# Nanobody variants against a Perkinsus glutaredoxin domain-containing protein

Target, a glutaredoxin domain-containing protein from Perkinsus: MSLFPSDTDDEMKALKGASLDEVITARDCVIFSTPACGWCIKAKRFLTEDLMVRCNFYSLHDSPLLARDLINKTGMRTVPNIYIKGRHVGGYDELQKIYRKCRSGDPVDTDQPICDFMARGHDAVLKASE

Starting binder, a 117-residue nanobody (VHH): DVQLVESGGGVVQPGGSLRLSCVASGYTSSIAIMGWYRQAPGKEREKVAHINHLDWAIYADSAKGRFTISRDESKNTVYLQMNSLRPEDTAAYYCRAIDRRTRRSYWGQGTLVTVSS

Co-folded model of the target and the binder:
Amino acid sequence: MSLFPSDTDDEMKALKGASLDEVITARDCVIFSTPACGWCIKAKRFLTEDLMVRCNFYSLHDSPLLARDLINKTGMRTVPNIYIKGRHVGGYDELQKIYRKCRSGDPVDTDQPICDFMARGHDAVLKASE
Amino acid sequence: DVQLVESGGGVVQPGGSLRLSCVASGYTSSIAIMGWYRQAPGKEREKVAHINHLDWAIYADSAKGRFTISRDESKNTVYLQMNSLRPEDTAAYYCRAIDRRTRRSYWGQGTLVTVSS
Repeated sequence: MSLFPSDTDDEMKALKGASLDEVITARDCVIFSTPACGWCIKAKRFLTEDLMVRCNFYSLHDSPLLARDLINKTGMRTVPNIYIKGRHVGGYDELQKIYRKCRSGDPVDTDQPICDFMARGHDAVLKASE
Repeated sequence: DVQLVESGGGVVQPGGSLRLSCVASGYTSSIAIMGWYRQAPGKEREKVAHINHLDWAIYADSAKGRFTISRDESKNTVYLQMNSLRPEDTAAYYCRAIDRRTRRSYWGQGTLVTVSS
């Protein structure tokens, strides 16, 4: 058993029954997923291990009405469906496209909050404490 | 465990340049981020720059345009090229590495940079 609690497990349980907007705004990074989603795992690894930022997973399997609302809001029927800083990123390909522009110093202005989030790193990296 | 050894510090005149090196040894395969921090006398330690294992470099405002962080994966080494140095850059410079699996930080012992005429 992991001694490091999963942010997705505990916080997503607390959001059971929440509206779509409440889930989207509950954390700086929310990934809507389904069980056994390979691209969702890739998105999780990229954000949480490679960039070392915090993201929360929300399983649409557990919330069919939320899944319907997400499709209506975004026009996307696929996962991963990613929100960062309350902004709709899209899927894995869209995430990578934004990342590459952030890295190259050429982001669209409306993507700047997403870039700032992805540049943060884990809290321990951002703090100059020992 | 990971050990970090910094080098390249010294005394330089304003407008000069220095290149700092940080060599990592030990269990380095899961190091995700390496970076440089500095601490001037009487001040708190602050980030200067970091680079992740995908080569995305991030700079503090005070370093942008003057300092360049880079890495050589084959040598487990991270560099900080410091140009157009100013007296306010005088500080002890510390290398930091962060393991993506354990989230543990490792610090070097520091290398001193003095910018004075």

Numbering runs sequentially along each chain, without an antibody scheme. The binder's CDR2 lies against target Leu51, Tyr99, Cys102, Arg103, Met118 and Ala119. CDR1 and CDR3 meet target Met52, CDR3 also reaches the acidic Asp50, and the framework touches Ala128 in the target's C-terminal tail. All structures and outcomes here are computational predictions of the interface, not measurements.

Each variant is compared with its parent, the best design so far.

## Asp55→Gly + Trp56→Phe + Ile58→Thr

In CDR2, Asp55 grazes target Arg103, Trp56 covers the patch around target Tyr99 and Met118, and Ile58 rests on target Ala119. The prediction for binding is strongly unfavorable, and the parent stays. No reliable pose emerges, so contacts cannot show which mutation is responsible.

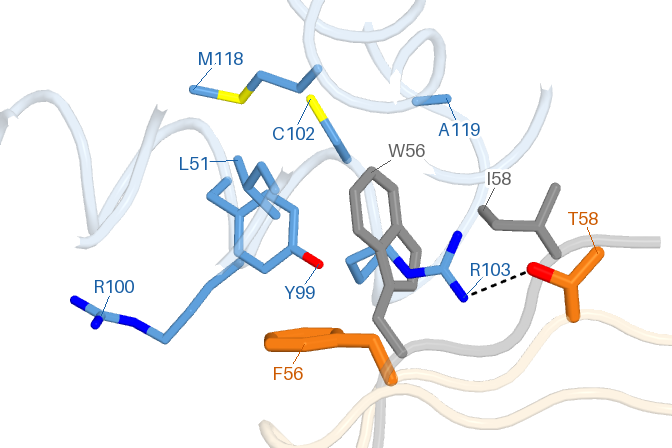
Trp56→Phe + Ile58→Thr, with old side chains gray, new ones orange, and target residues including Tyr99 and Met118 blue. Here and below, any dashes link polar atoms that lie close in one sampled model; some don't hold up in repeat predictions, and the text doesn't count them.

## Ile58→Ser + Ile98→Leu

Binder Ile58 touches target Ala119, and Ile98 in CDR3 touches target Met52. The variant's predicted grip is about as tight as before, and neither mutation is kept. Ser58 has no stable partner, while Leu98 meets target Val125 and Leu126 in a shifted pose. New packing may offset what is lost.

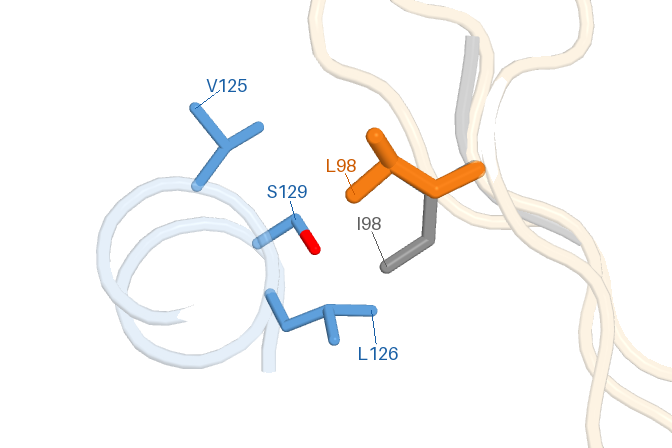
Ile98→Leu near target Val125 and Leu126, with the old binder overlaid on the new pose.

## Ile33→Glu + Leu54→Phe + Arg100→Tyr

Ile33 in CDR1 contacts target Met52, the backbone of Leu54 in CDR2 hydrogen-bonds to target Arg103, and Arg100 in CDR3 forms a salt bridge with target Asp50. Together, these mutations are a large predicted setback and are dropped. The pose is uncertain, but adding an acid and removing a positive charge plausibly suits this partly acidic site poorly.

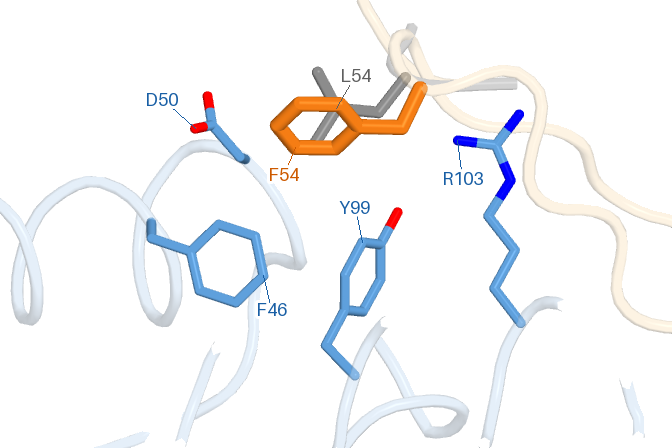
Leu54→Phe near target Phe46, Tyr99 and Arg103, overlaid on the parent's pose.

## His53→Tyr + Trp56→Gln

His53 in CDR2 hydrogen-bonds to target Asp50, and binder Trp56 spans the patch around target Tyr99. Engagement is predicted to fade sharply, so the parent stands. The variant cannot be placed reliably; polar glutamine may be a poor substitute for a broad aromatic ring.

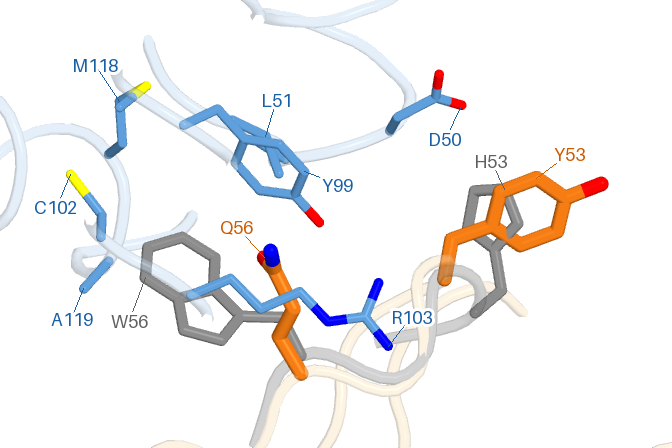
His53→Tyr + Trp56→Gln near target Asp50, Tyr99 and Met118, overlaid on the parent's pose.

## Ile58→Val + Ser105→Tyr

Binder Ile58 sits on target Ala119, while Ser105 in CDR3 has no lasting contact. Grafting this pair onto the parent improves its modelled grip, making this the new parent. Val58 still touches Ala119. Tyr105 lies against target Met1 and Leu126 and hydrogen-bonds to the Glu130 backbone. The ring's reach probably helps, though the mutations are not tested separately.

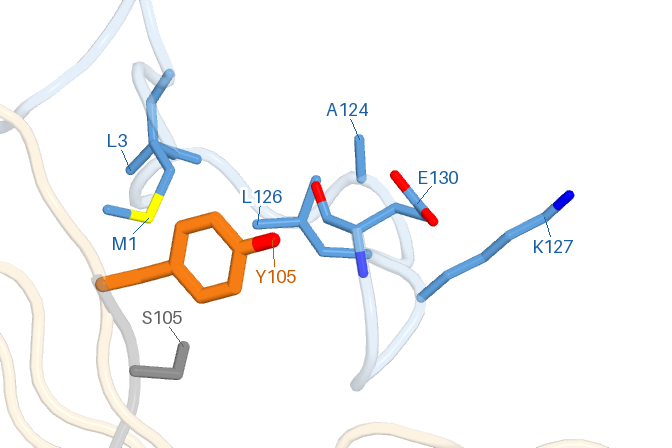
Ser105→Tyr with target Met1, Leu126 and Glu130.

## Asn52→Lys + Arg96→Tyr

Asn52 in CDR2 only brushes target Asp50 and Leu51, and Arg96 in CDR3 skims target His122, Asp123 and Leu126. The computed effect is favorable, and both mutations carry forward.

Lys52 hydrogen-bonds to the backbones of target Leu51, Met118 and Arg120, as suits an amine among carbonyl oxygens. The pose shifts, bringing binder His53 against target Phe46 and Leu51. Tyr96 has no steady contact, yet replacing the arginine could also contribute.

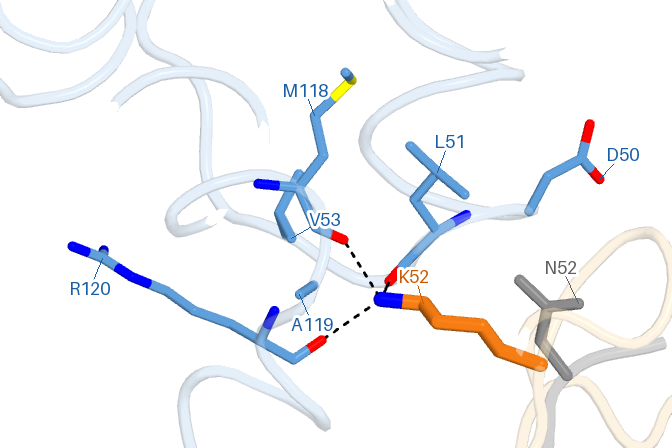
Asn52→Lys with target Leu51, Met118 and Arg120.

## His53→Leu + Ile98→Leu

Binder His53 now nestles against target Phe46, Asp50 and Leu51 and hydrogen-bonds to Tyr99; binder Ile98 grazes target Met52 and His122. The predicted grip is far looser than before, and the variant is discarded. Leu98 contacts Met52, but Leu53 hardly reaches the target. Losing histidine's flat, polar ring is the likelier cause.

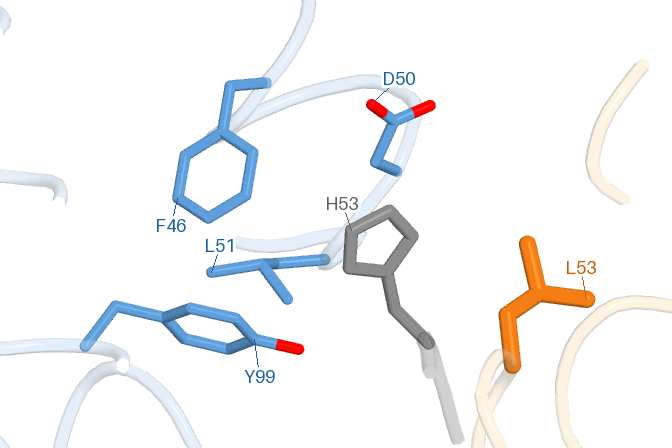
His53→Leu with target Phe46, Asp50, Leu51 and Tyr99.

## Lys52→Asn + Val58→Ile + Tyr105→Ser

These mutations restore starting residues. In the parent, Lys52 bonds to the target backbone, Val58 touches target Ala119, and Tyr105 rests on target His122 and Val125. The change is predicted to be about neutral, and the parent is retained.

Asn52 makes only faint contact, but the pose shifts: Ser105 bonds to the target Lys127 backbone, and binder Ile33 and His50 meet target His122. This variant differs from the start only by Arg96→Tyr, which suggests that mutation matters more than its contacts imply.

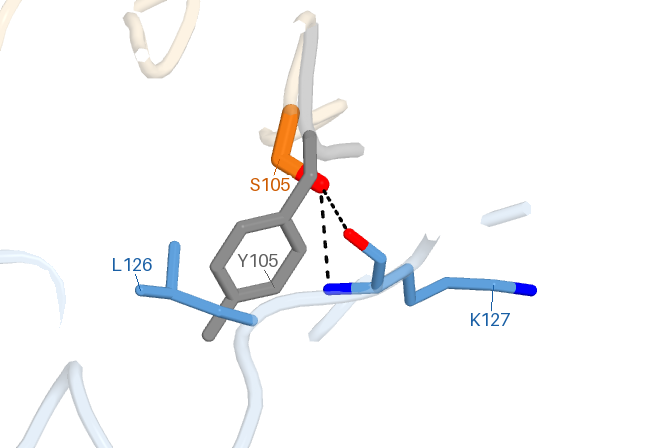
Tyr105→Ser near target Leu126 and Lys127, with the old binder overlaid on the new pose.

## His53→Leu + Leu54→Lys

Binder His53 sits among target Phe46, Asp50, Leu51 and Tyr99, and Leu54 leans on target Arg103. Engagement is expected to fade, so neither mutation is kept. Leu53 retains some packing but lacks the Phe46 contact and the hydrogen bonds, and Lys54 finds no stable partner. A new salt bridge from binder Asp55 to target Arg103 apparently fails to compensate.

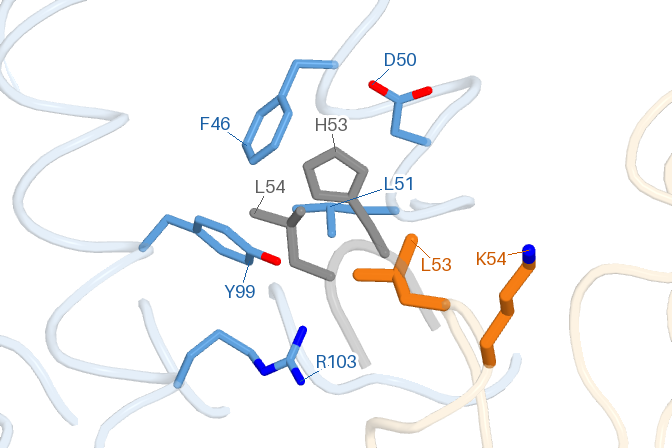
His53→Leu + Leu54→Lys with target Phe46, Tyr99 and Arg103.

## Ala32→Lys + Trp56→Gly

Ala32 in CDR1 touches target Met52, and binder Trp56 covers target Tyr99, Cys102, Arg103, Met118 and Ala119. These mutations greatly loosen the modelled grip and are dropped. No dependable pose results. Glycine removes the aromatic surface entirely, and lysine may crowd Met52.

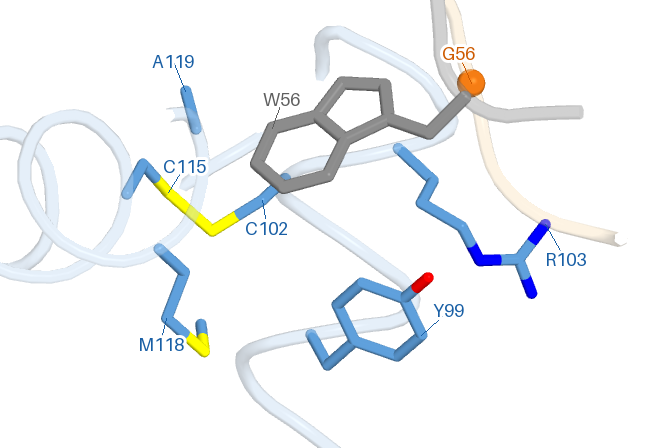
Trp56→Gly near target Tyr99, Cys102 and Met118, overlaid on the parent's pose.

## His53→Lys + Arg100→Trp

Binder His53 bonds to target Tyr99, while binder Arg100 pairs with target Asp50 and bonds to the Glu49 backbone. The prediction is strongly unfavorable, leaving the parent in place. Without a trustworthy pose the reason is tentative, but both the histidine ring and a complementary charge at position 100 are gone.

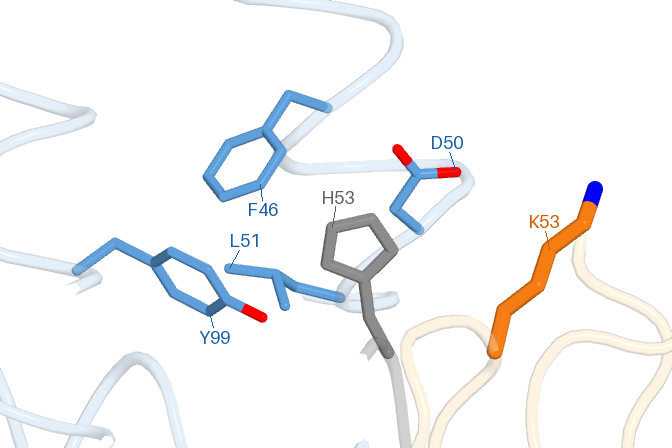
His53→Lys with target Phe46, Asp50, Leu51 and Tyr99.

## Val58→Ile + Ile98→Thr + Tyr106→Asn

Binder Val58 touches target Ala119; in CDR3, Ile98 skims target Met52 and His122, and Tyr106 has no steady partner. The predicted grip is tighter than before, and this variant becomes the parent.

Ile58 stays on Ala119, Thr98 settles against Met52, and Asn106 brushes target Ala128. Framework Tyr37 gains packing and a hydrogen bond with target His122. Smaller CDR3 side chains may let the tail seat better, but no single mutation can be credited.

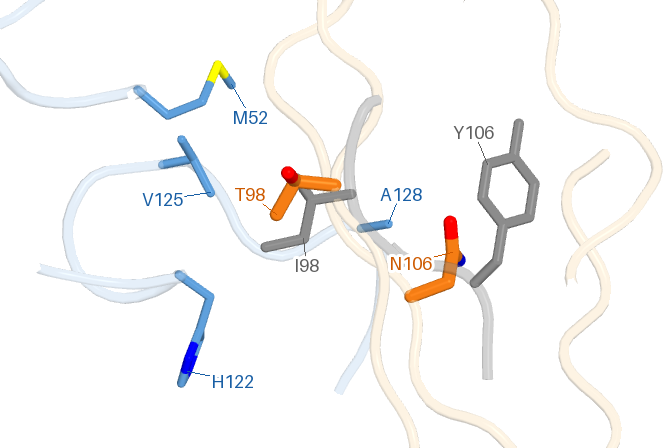
Ile98→Thr + Tyr106→Asn with target Met52, His122 and Ala128.

## His50→Tyr + Arg103→Leu

His50 in CDR2 bonds to the target Ala119 backbone and touches Gly121. Binder Arg103, in CDR3, lies along target Phe4, Met52 and Val125 and bonds to the Thr48 backbone. The pair is a predicted setback and is not kept. Tyr50 adds a bond to the Gly121 backbone, but Leu103 keeps only Met52. Losing arginine's reach and polar tip probably outweighs that gain.

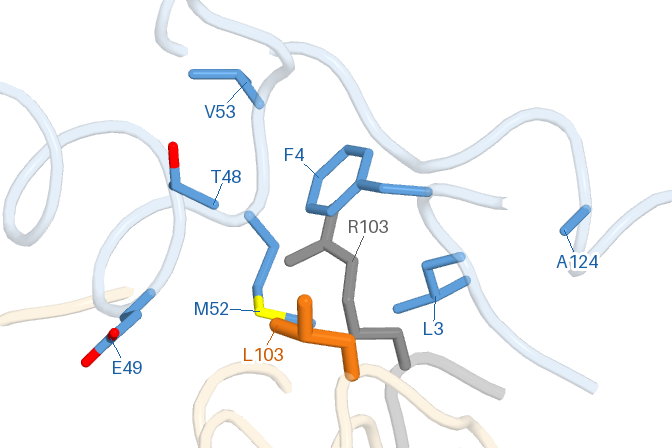
Binder Arg103→Leu with target Phe4, Thr48 and Met52.

## Lys52→Gln + Leu54→Val

Binder Lys52 bonds to the backbones of target Leu51, Met118 and Arg120, and Leu54 holds target Arg103 through packing and a backbone hydrogen bond. Modelled engagement falls steeply, so the parent remains. Gln52 bonds only to Met118, Val54 scarcely meets Arg103, and binder Tyr37 loses target His122. The shorter side chains may unsettle the wider interface.

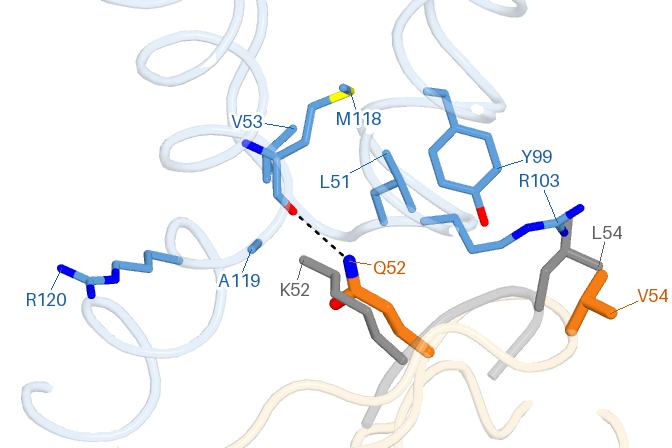
Lys52→Gln + Leu54→Val with target Leu51, Arg103 and Met118.

## Arg100→Asp + Arg104→Glu

In CDR3, Arg100 forms salt bridges with target Glu49 and Asp50, and Arg104 touches target Ala128. Reversing both charges greatly loosens the predicted grip, and the variant is dropped. Its pose is unresolved, though repulsion between Asp100 and the target's acidic pair is a plausible cause.

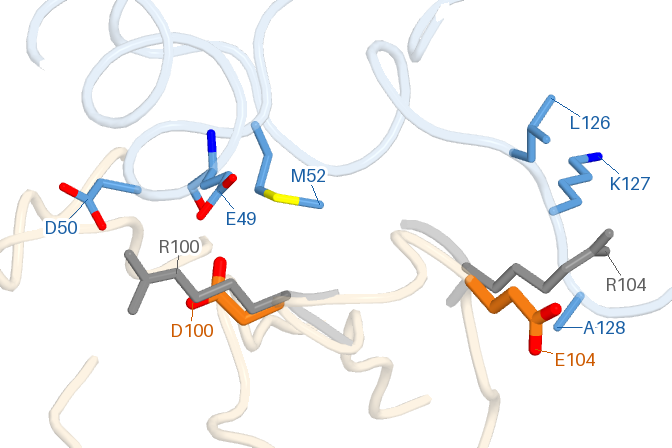
Arg100→Asp + Arg104→Glu near target Glu49, Asp50 and Ala128, overlaid on the parent's pose.

## Trp56→Phe + Arg100→Lys

Binder Trp56 covers the patch around target Tyr99, and binder Arg100 pairs with target Glu49 and Asp50. Essentially no effect on binding is predicted, and the parent stays. Phe56 keeps the patch apart from Met118, and Lys100 keeps the Asp50 salt bridge, so an aromatic ring and a positive charge seem sufficient. The earlier loss involving Phe56 may therefore reflect its companion mutations or the different parent.

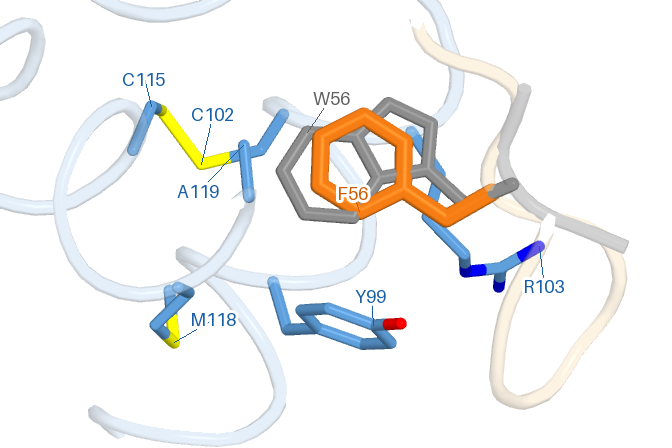
Trp56→Phe with target Tyr99, Cys102, Arg103 and Ala119.

## Final design: Asn52→Lys + Arg96→Tyr + Ile98→Thr + Ser105→Tyr + Tyr106→Asn

Best design overall: DVQLVESGGGVVQPGGSLRLSCVASGYTSSIAIMGWYRQAPGKEREKVAHIKHLDWAIYADSAKGRFTISRDESKNTVYLQMNSLRPEDTAAYYCYATDRRTRRYNWGQGTLVTVSS

Its predicted binding is far better than the starting design's, and its interface is modelled with confidence.

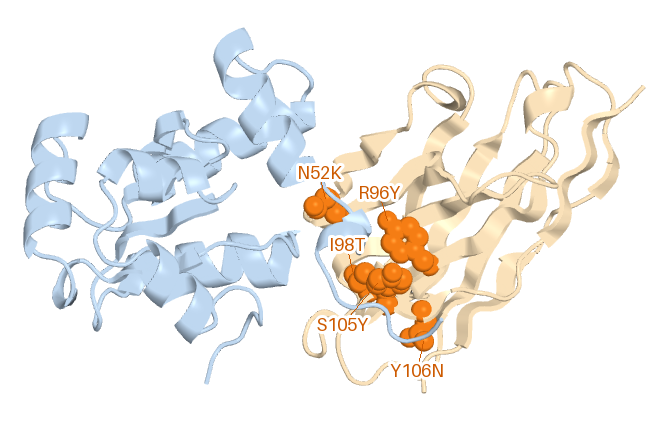
The final complex, with the target pale blue, the binder pale orange and side chains that differ from the start as orange spheres.

## What this target wants

In CDR2, the predictions favor His53 against target Phe46, Asp50, Leu51 and Tyr99, Leu54 beside target Arg103, and an aromatic ring at 56. Lys52 suits the nearby target backbone, although asparagine fares comparably in a shifted pose.

In CDR3, they favor a positive charge at 100 facing target Glu49 and Asp50, and a long arginine at 103 reaching the target Thr48 backbone. Binder Ala32, Ile33 and Thr98 surround target Met52. The binder's aromatic Tyr37, Tyr96, Tyr105 and Trp107 gather around target His122, with Tyr105 extending along the tail.

The predictions disfavor variants that replace His53 or Leu54, remove the ring at 56 or the positive charge at 100, or put charges at 32 or 33. Because mutations come in groups, each of these preferences remains an inference.